The target was NADH ubiquinone oxidoreductase from Gammaproteobacteria.

Target sequence: MNKFKASILSLLLIAPVSTLSADKLMIDNFDAQSRQAWAYFSDQVMGGVSVGTVDYIDRDGESYAHMTGEVSTDNNGGFIQIRRSIAKGSVSSATGVYLKVRGNSQQYFIHLRTSGTVLPWQYYQAGFETSGDWQIVRLPLADFKGSGSWLRKSLVPGSIRSIGVLAYGRDHSAEIDVAEIGFYN

Starting binder sequence: EEEKFELGHLPGSAAEKIDEAMEKYNIDPKDYVDEGDNPYEIYIRPDAPEPFKEEMRKAYEKYLEEINQ

Here is the predicted structure of the unmutated complex.
Amino acid sequence: MNKFKASILSLLLIAPVSTLSADKLMIDNFDAQSRQAWAYFSDQVMGGVSVGTVDYIDRDGESYAHMTGEVSTDNNGGFIQIRRSIAKGSVSSATGVYLKVRGNSQQYFIHLRTSGTVLPWQYYQAGFETSGDWQIVRLPLADFKGSGSWLRKSLVPGSIRSIGVLAYGRDHSAEIDVAEIGFYN
Amino acid sequence: EEEKFELGHLPGSAAEKIDEAMEKYNIDPKDYVDEGDNPYEIYIRPDAPEPFKEEMRKAYEKYLEEINQ
């Protein structure tokens, strides 16, 4: 039977593999084990004066990171953040970043660093707004902007090496909860 | 021996000059830069091209001047 010999069944076998990839590539839900992958730091690592903290909270069956602080641009600073590594090649099929988030109606940012962004001022950035209610935010990788003119304009998903959640770039009070963060395709 | 730099938010002009030097001399920082304990602590390998190292030192000195003002 040429249809079966022509690997129509093989094409069908390939199709089921694609359905395993659902729309989400969840990296972290901030449970007790996964939260250990995140590091908090502020612009004090570079002489800035911002202050803040992260707390990991388990409430009503939901785990989340709770980052709070006072961001100051004094001393050429202007951030607090949490960040984790992304395993090489683990998000090669991604087309965007998603997160489940709430906050104090301030703007926050995702910074992506890649194998090509080894200098501290090199990153790809996309911003998002918060509200007091939990919401899903989707940030297409195509909307991320490189921090310098010589960086590749298009982010290559397979090159992603870390992801950060930042309060960034201006004086403000930060309060943001993140319950999920990952990639989607 | 590697040179250590703590260069988070450089002034835009300093970062721009380093980027210009990398482009002019075809320098790929992946070949010469190691990350320390966080993204804002970097080490420059001793075999890095001298023009790149010179721009890094200038940028670092300017940064130190600004945080001490």
């Amino acid at each position: 039977m040429n249809k079966f010999k022509a690997s129509i069944l093989s094409l069908l076998l390939i199709a089921p593999v694609s359905t395993l990839s659902a729309d989400k590539l969840m990296i972290d839900n901030f449970d007790a084990q996964s939260r250990q992958a995140w590091a908090y730091f502020s612009d004090q690592v570079m002489g800035g004066v911002s202050v803040g903290t992260v707390d990991y909270i388990d409430r009503d069956g939901e785990s989340y990171a709770h980052m709070t602080g006072e961001v100051s641009t004094d001393n050429n600073g202007g951030f607090i953040q949490i960040r984790r590594s992304i395993a090489k090649g683990s998000v090669s099929s991604a087309t965007g970043v998603y997160l489940k988030v709430r906050g104090n109606s301030q703007q926050y940012f995702i910074h992506l660093r890649t194998s090509g962004t080894v200098l501290p001022w090199q990153y790809y950035q996309a911003g998002f707004e918060t509200s007091g209610d939990w919401q899903i935010v989707r940030l297409p990788l195509a909307d991320f902007k490189g921090s310098g003119s010589w960086l590749r304009k298009s982010l290559v998903p397979g090159s992603i090496r870390s992801i950060g959640v930042l309060a960034y770039g201006r004086d403000h009070s930060a309060e943001i909860d993140v319950a999920e963060i990952g990639f989607y395709n | 021996e590697e040179e250590k730099f703590e260069l988070g938010h450089l002034p835009g002009s300093a970062a721009e000059k380093i980027d210009e030097a990398m482009e002019k001399y075809n320098i790929d920082p992946k070949d010469y830069v190691d990350e320390g304990d966080n993204p804002y602590e970097i080490y420059i390998r001793p075999d890095a091209p001298e023009p790149f190292k010179e721009e890094m030192r200038k940028a670092y000195e300017k940064y130190l001047e600004e945080i001490n003002q």

All structures were generated by a model, and every effect on binding was predicted from those structures rather than measured.

## Mutant 1: E66R

E66R was predicted to improve binding. Glu66, in the binder's second helix, had formed a hydrogen bond with Asn76 in a target loop, whereas the arginine held no consistent contact. Elsewhere, binder Glu23 came to rest against target Trp150. The hydrogen bond was evidently dispensable, although the contacts did not clearly explain the gain. This mutant became the parent sequence.

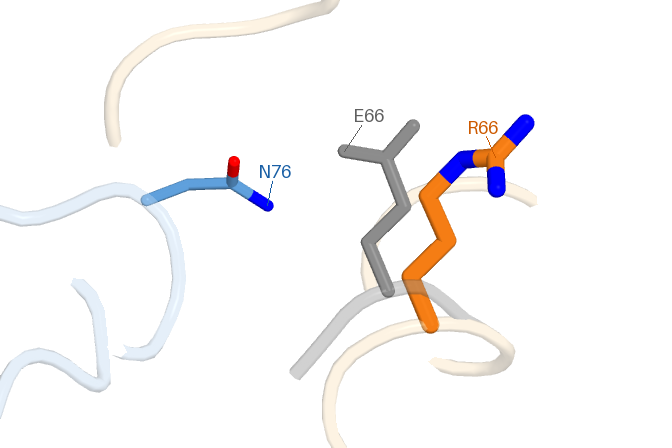
E66R beside target Asn76, with the old side chain in gray, the new one in orange and target residues in blue. Here and below, any dashes link polar atoms that lie close in one sampled model; only those that persist from model to model count as bonds in the text.

## Mutant 2: D19V+E35Y

D19V+E35Y scored far below the parent sequence, and the model could not place it reliably on the target. In the parent, Asp19 of the binder's first helix lay against target Trp150, and Glu35 of its second strand formed a salt bridge with target Arg83. Tyrosine has no negative charge to pair with arginine, which may account for the loss, but valine's contribution could not be separated out. Neither change was kept.

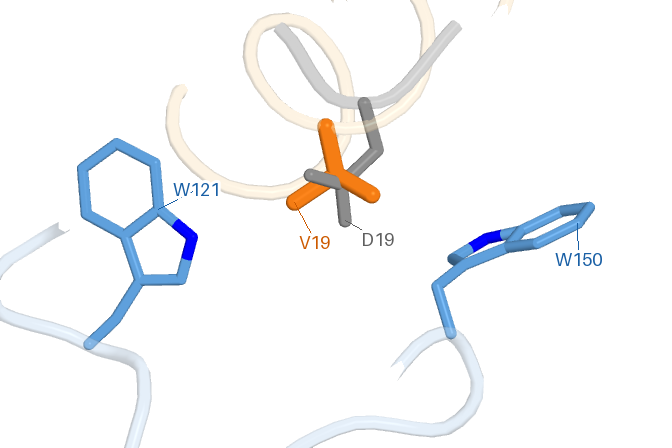
D19V near target Trp121 and Trp150, with the mutant overlaid on the parent's pose.

## Mutant 3: E6Q+D19T

E6Q+D19T gave a predicted gain. Glu6, in the binder's first strand, had only grazed target Val45, while glutamine packed against that residue and hydrogen-bonded to its backbone. An amide can donate a hydrogen bond to a backbone carbonyl, which a charged carboxylate cannot.

Binder Thr19 kept the contact with target Trp150, and binder Ala15 joined it there. Binder Glu23 left that ring, and binder Tyr63 lost a hydrogen bond to the backbone of target Gly47. An uncharged residue may suit the tryptophan surface better than aspartate, but either change could have supplied the gain. Both were carried forward.

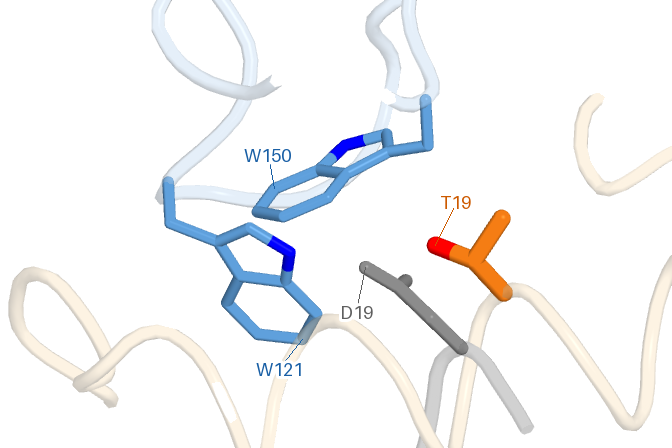
D19T with target Trp121 and Trp150.

## Mutant 4: P11Y

P11Y scored about level with the parent sequence. Pro11, in a binder loop, had no persistent target contact. The tyrosine reached target Trp121, and binder Arg66 gained a hydrogen bond to the backbone of target Asn75. However, binder Leu7 and Met56 came away from Trp121, and binder Ala15 from target Trp150. The new ring seemed to trade existing packing for its own, and proline was retained.

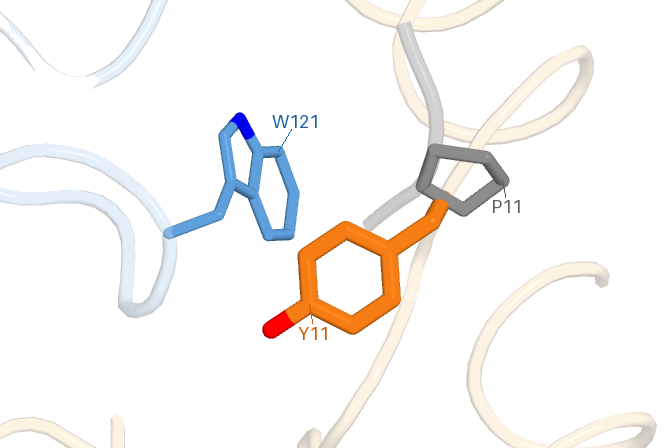
P11Y next to target Trp121.

## Mutant 5: E23I

E23I was predicted to impair binding. Neither glutamate nor isoleucine at this position in the binder's first helix touched the target consistently, so the contacts left the loss unexplained. A charged residue with good helix propensity may simply suit the site better than a branched hydrophobic one. Glu23 stayed.

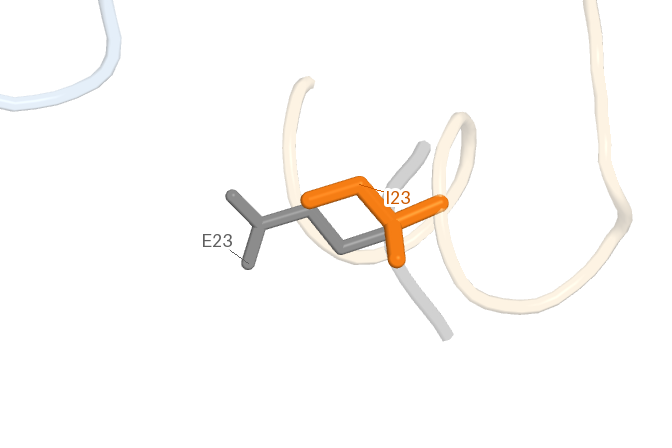
E23I, with no target residue near enough to be drawn.

## Mutant 6: V33S+R66A

A large predicted loss followed V33S+R66A, for which no dependable binding pose emerged. Val33, in the binder's second strand, had covered target Val118 and Leu119, and binder Arg66 had by then settled against target Asn76. Small, polar serine is a poor partner for two aliphatic side chains, and alanine has little reach. Either truncation, or both, could have been responsible, and the pair was discarded.

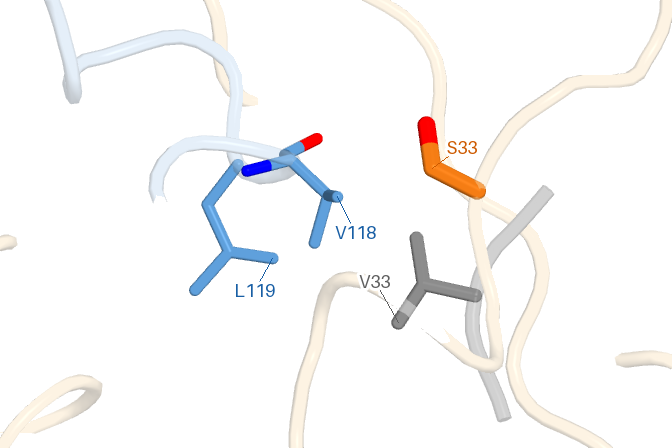
V33S with target Val118 and Leu119, shown by superimposing the mutant on the parent's pose.

## Mutant 7: L64K

L64K scored above the parent sequence. Position 64, in the binder's second helix, made no lasting target contact as either leucine or lysine. The interface offered no explanation, though lysine may be more comfortable than leucine if the site faces solvent. The change entered the parent sequence.

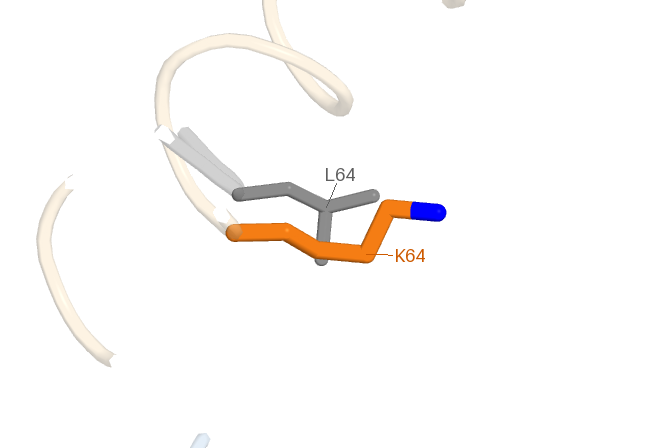
L64K, which has no target residue within drawing range.

## Mutant 8: P11Y+G12N

P11Y+G12N was predicted to impair binding severely. Neither binder position held a regular target contact before or after. Binder Tyr63 gained packing against target Met46, but binder Tyr40 lost the hydrogen bond it had been making with target Arg113.

Because P11Y alone had been neutral in an earlier parent, suspicion fell on G12N or on the combination. Gly12 sits at the start of the first helix, where glycine's backbone freedom may help the preceding loop turn. Both changes were dropped.

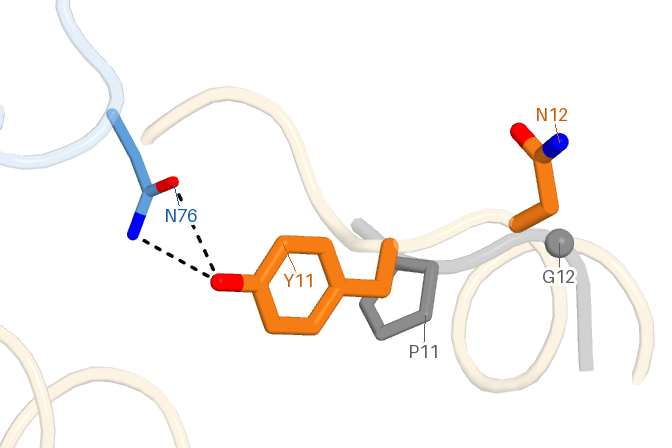
P11Y+G12N, with target Asn76 drawn.

## Mutant 9: L10F+I42F

L10F+I42F scored far below the parent sequence. Leu10, in a binder loop, had packed against target Trp121, but phenylalanine there merely brushed target Met46. In the binder's third strand, Phe42 kept isoleucine's contact with target Pro120 and added target Leu119.

The binder shifted on the target. Its Pro29 and Lys30 picked up target Leu119 and Gly116, respectively, but several links disappeared: binder Gln6 to the target Val45 backbone, binder Glu35 to target Arg83, and binder Asn38 to target Phe41. One or both rings were probably too bulky for the original fit, and neither was kept.

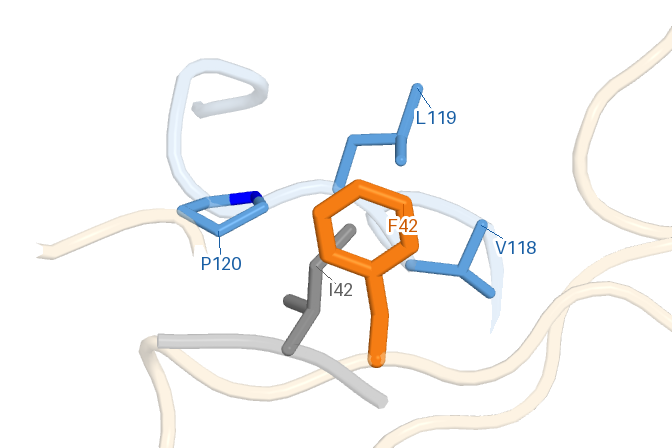
I42F beside target Val118, Leu119 and Pro120.

## Mutant 10: Y40L+F52M

Y40L+F52M brought a large predicted loss and had no well-defined pose. Tyr40, in a binder loop, had nestled among target Phe41, Val45, Met46, Phe79 and Pro120 while hydrogen-bonding to target Arg113. Leucine offers neither the flat ring nor the hydroxyl. Phe52, in the binder's second helix, had only skimmed target Leu119, making Y40L the likelier cause, although F52M might have disturbed the binder's own packing. The parent sequence was unchanged.

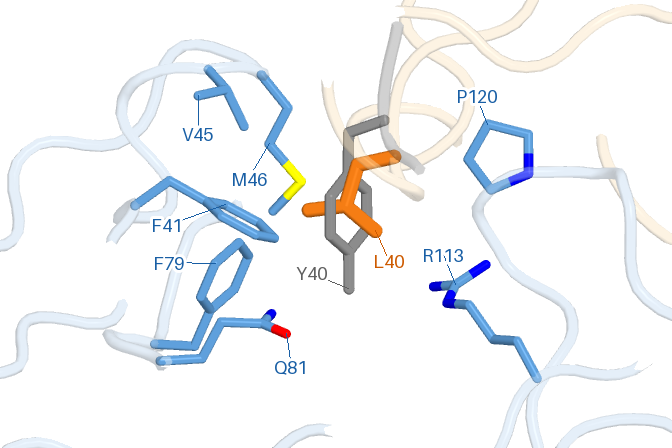
Y40L, overlaid on the parent's pose, among target Phe41, Val45, Met46, Phe79, Gln81, Arg113 and Pro120.

## Mutant 11: R66K+I67Q

R66K+I67Q was predicted to improve binding. Near the end of the binder's second helix, Arg66 had been only loosely touching target Asn76, and lysine packed against it. Binder Ile67 had made glancing contact with target Met46, Gly47, Asn75 and Asn76. Glutamine instead hydrogen-bonded to the backbones of Met46 and Asn75 and packed against the latter. Binder Tyr63 also gained a hydrogen bond to the target Asn76 backbone.

These target residues expose backbone polar groups that an amide can satisfy and isoleucine cannot. That was a plausible source of the gain, though the changes were not tested apart. Both were adopted.

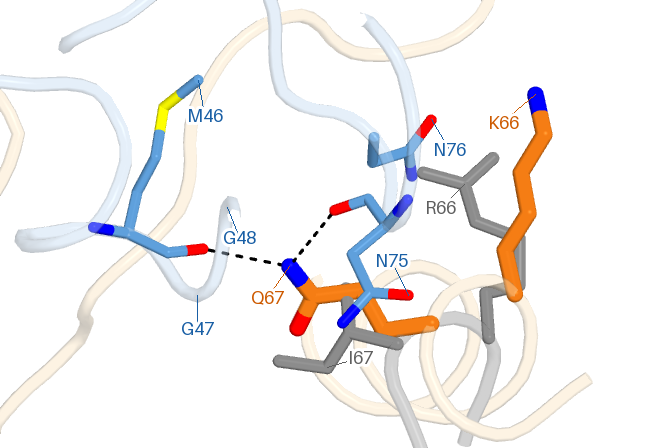
R66K+I67Q with target Met46, Gly47, Gly48, Asn75 and Asn76.

## Mutant 12: Y40F

Y40F scored far below the parent sequence. The binder's phenylalanine still packed against target Val45, Met46 and Phe79, and touched Pro120 in place of Phe41, but it could not hydrogen-bond to target Arg113. Binder Ala15 also lost target Trp150, and binder Tyr63 lost its bond to the target Asn76 backbone. Since only a hydroxyl had been removed, that group appeared important for seating the ring in its pocket. Tyrosine was retained.

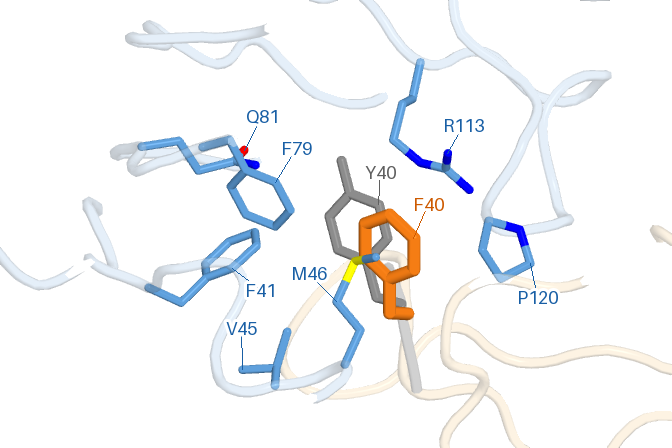
Y40F surrounded by target Phe41, Val45, Met46, Phe79, Gln81, Arg113 and Pro120.

## Mutant 13: E35D+P39V

E35D+P39V produced a large predicted loss, with no trustworthy placement on the target. Binder Glu35 had paired with target Arg83, while Pro39, in the binder loop just before Tyr40, packed against target Phe41, Arg83 and Arg113. Aspartate keeps the charge but may be too short for the salt bridge, and valine lacks the ring that restrains the loop's backbone. Their effects could not be distinguished, and neither was carried forward.

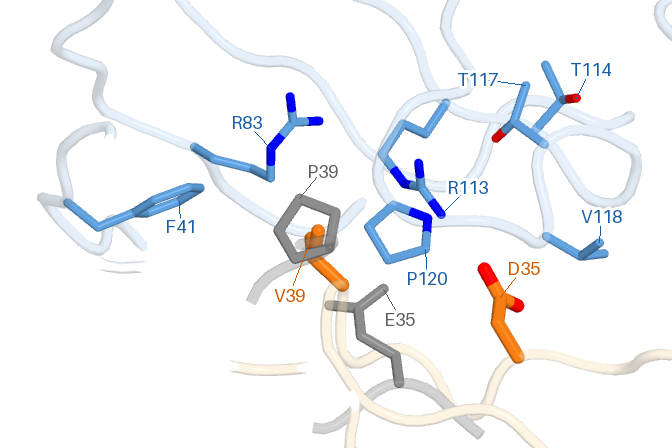
E35D+P39V near target Phe41, Arg83, Arg113, Val118 and Pro120.

## Mutant 14: Y40L

Y40L on its own was predicted to impair binding severely, and the model found no convincing pose. The change removed the binder's aromatic ring from target Phe41, Val45, Met46 and Phe79, along with the hydrogen bond to target Arg113. It could therefore have accounted for the loss in mutant 10 without F52M. Together with Y40F, this suggested that hydrophobicity alone did not satisfy the pocket. Tyr40 remained.

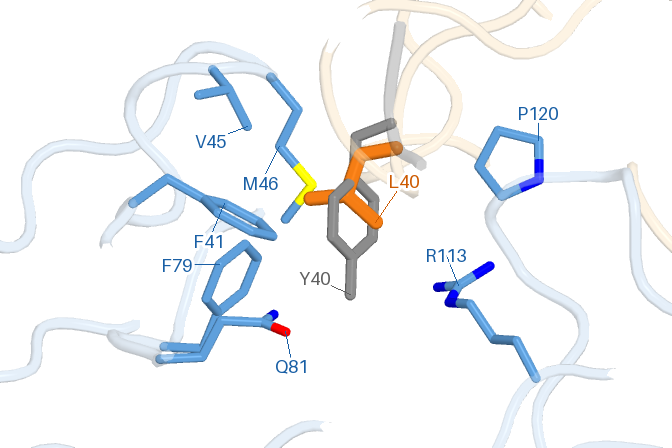
Y40L laid onto the parent's pose, with target Phe41, Val45, Met46, Phe79, Gln81, Arg113 and Pro120.

## Mutant 15: Y63F+K66L

Y63F+K66L scored above the parent sequence. In the binder's second helix, Tyr63 had hydrogen-bonded to the backbones of target Met46 and Asn76. Phenylalanine gave up those bonds but packed against both residues, and binder Leu66 preserved lysine's packing on Asn76.

New polar contacts appeared elsewhere. The backbone of binder His9 hydrogen-bonded to target Asn76, and binder Glu16 gained a hydrogen bond to the target Trp150 backbone and a salt bridge with target Arg152. The more hydrophobic pair may have let the binder settle more favorably, though neither change could be credited alone. Unlike the hydroxyl of Tyr40, that of Tyr63 was expendable in this setting. Both changes were kept.

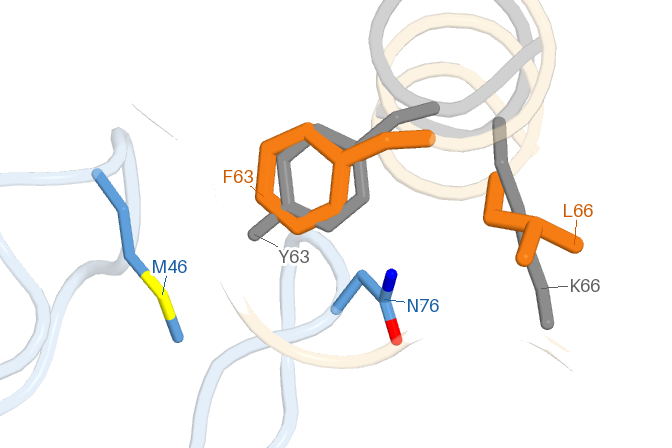
Y63F+K66L against target Met46 and Asn76.

## Mutant 16: Q6L+E16Y

Q6L+E16Y gave a large predicted loss. Binder Gln6 was by then only lightly touching target Val45 and Met46, and leucine similarly grazed Val45. Glu16, in the binder's first helix, had hydrogen-bonded to target Ser149 and the Trp150 backbone and paired with Arg152. Tyrosine maintained none of these contacts.

Further along that helix, Thr19 lost its bond to the target Trp150 backbone, and both Thr19 and Glu23 came off target Arg152. Binder Leu7 gained packing on target Pro120. The unravelling of the polar network pointed toward E16Y, although it was not tested alone. The mutant was set aside.

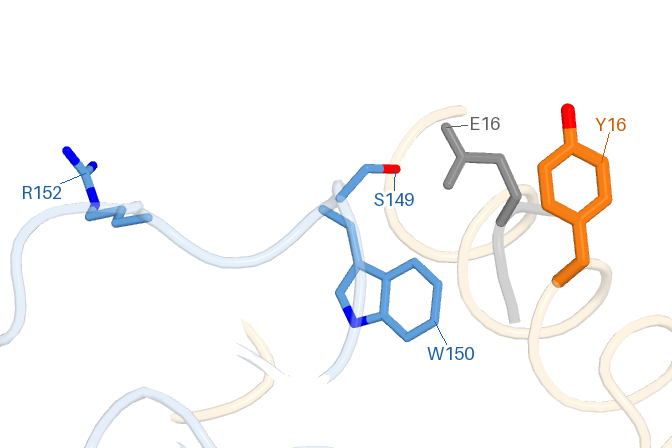
E16Y with target Ser149, Trp150 and Arg152.

## Mutant 17: Q6K+Y40L

Q6K+Y40L scored far below the parent sequence and could not be positioned with confidence. Binder Gln6 had only marginal contact with target Val45 and Met46, whereas binder Tyr40 had filled the hydrophobic pocket and bonded to target Arg113. Y40L had already caused a similar loss alone, so little was learned about lysine at position 6 except that it did not compensate. Neither change was kept.

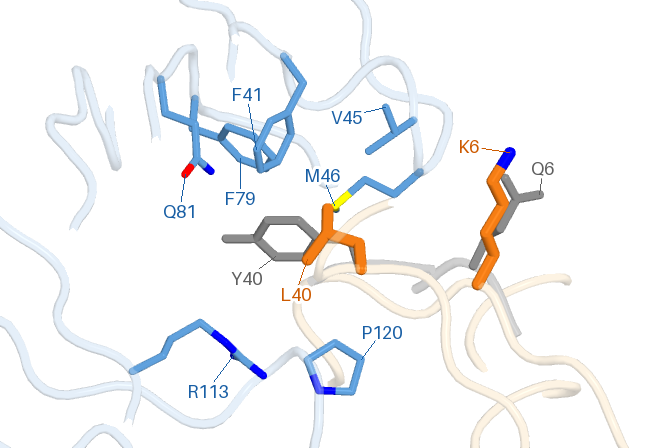
Q6K+Y40L superimposed on the parent's pose, with target Phe41, Val45, Met46, Phe79, Gln81, Arg113 and Pro120.

## The resulting design

Mutant 15 was the best design overall. It differed from the start by E6Q+D19T+Y63F+L64K+E66L+I67Q, scored far above it in predicted binding, and had a confidently modelled interface.

Final binder sequence: EEEKFQLGHLPGSAAEKITEAMEKYNIDPKDYVDEGDNPYEIYIRPDAPEPFKEEMRKAYEKFKELQNQ

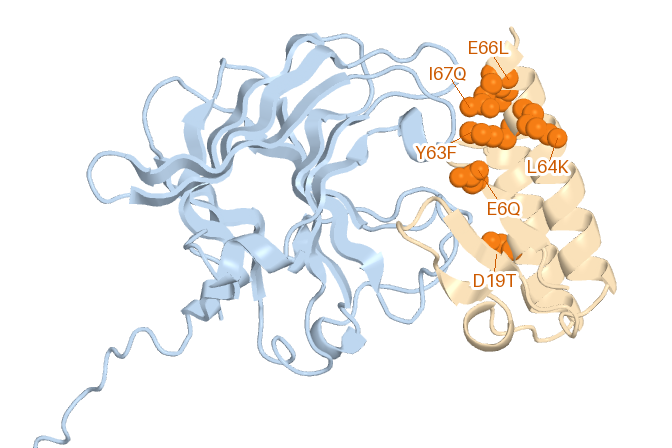
The whole final complex, with the target in pale blue, the binder in pale orange and side chains that differ from the start as orange spheres.

## What the predictions favored

The clearest preference was for tyrosine at binder position 40, with its ring among target Phe41, Val45, Met46, Phe79 and Pro120 and its hydroxyl available to Arg113. Beside it, the predictions favored keeping binder Pro39 against the target and binder Glu35 paired with target Arg83, although those positions were changed only in double mutants.

The target's hydrophobic stretch from Val118 to Trp121 was covered by modestly sized nonpolar binder residues: Pro29 and Val33 on Val118, Met22 and Met56 on Leu119, Ile42 on Pro120, and Leu7, Leu10, Ala15, Ile18 and Met56 on Trp121. Added aromatic bulk in this region brought no predicted benefit.

Polar partners suited the edges. Target Ser149, Trp150 and Arg152 were met by acidic residues at binder positions 16 and 23 and threonine at 19. Around target Met46, Asn75 and Asn76, the favored combination was a backbone-bonding glutamine at binder position 67 with nonpolar packing from Phe63 and Leu66. Glutamine at 6 accompanied a predicted gain, and lysine at 64 gave one without contacting the target.

The predictions argued most strongly against replacing Tyr40, even with phenylalanine, and also disfavored isoleucine at 23. With less certainty, since the evidence came from paired changes, they argued against disturbing the Glu16 or Glu35 salt bridges, replacing Gly12 or Pro39, shrinking Val33 or residue 66, and enlarging Leu10 or Ile42.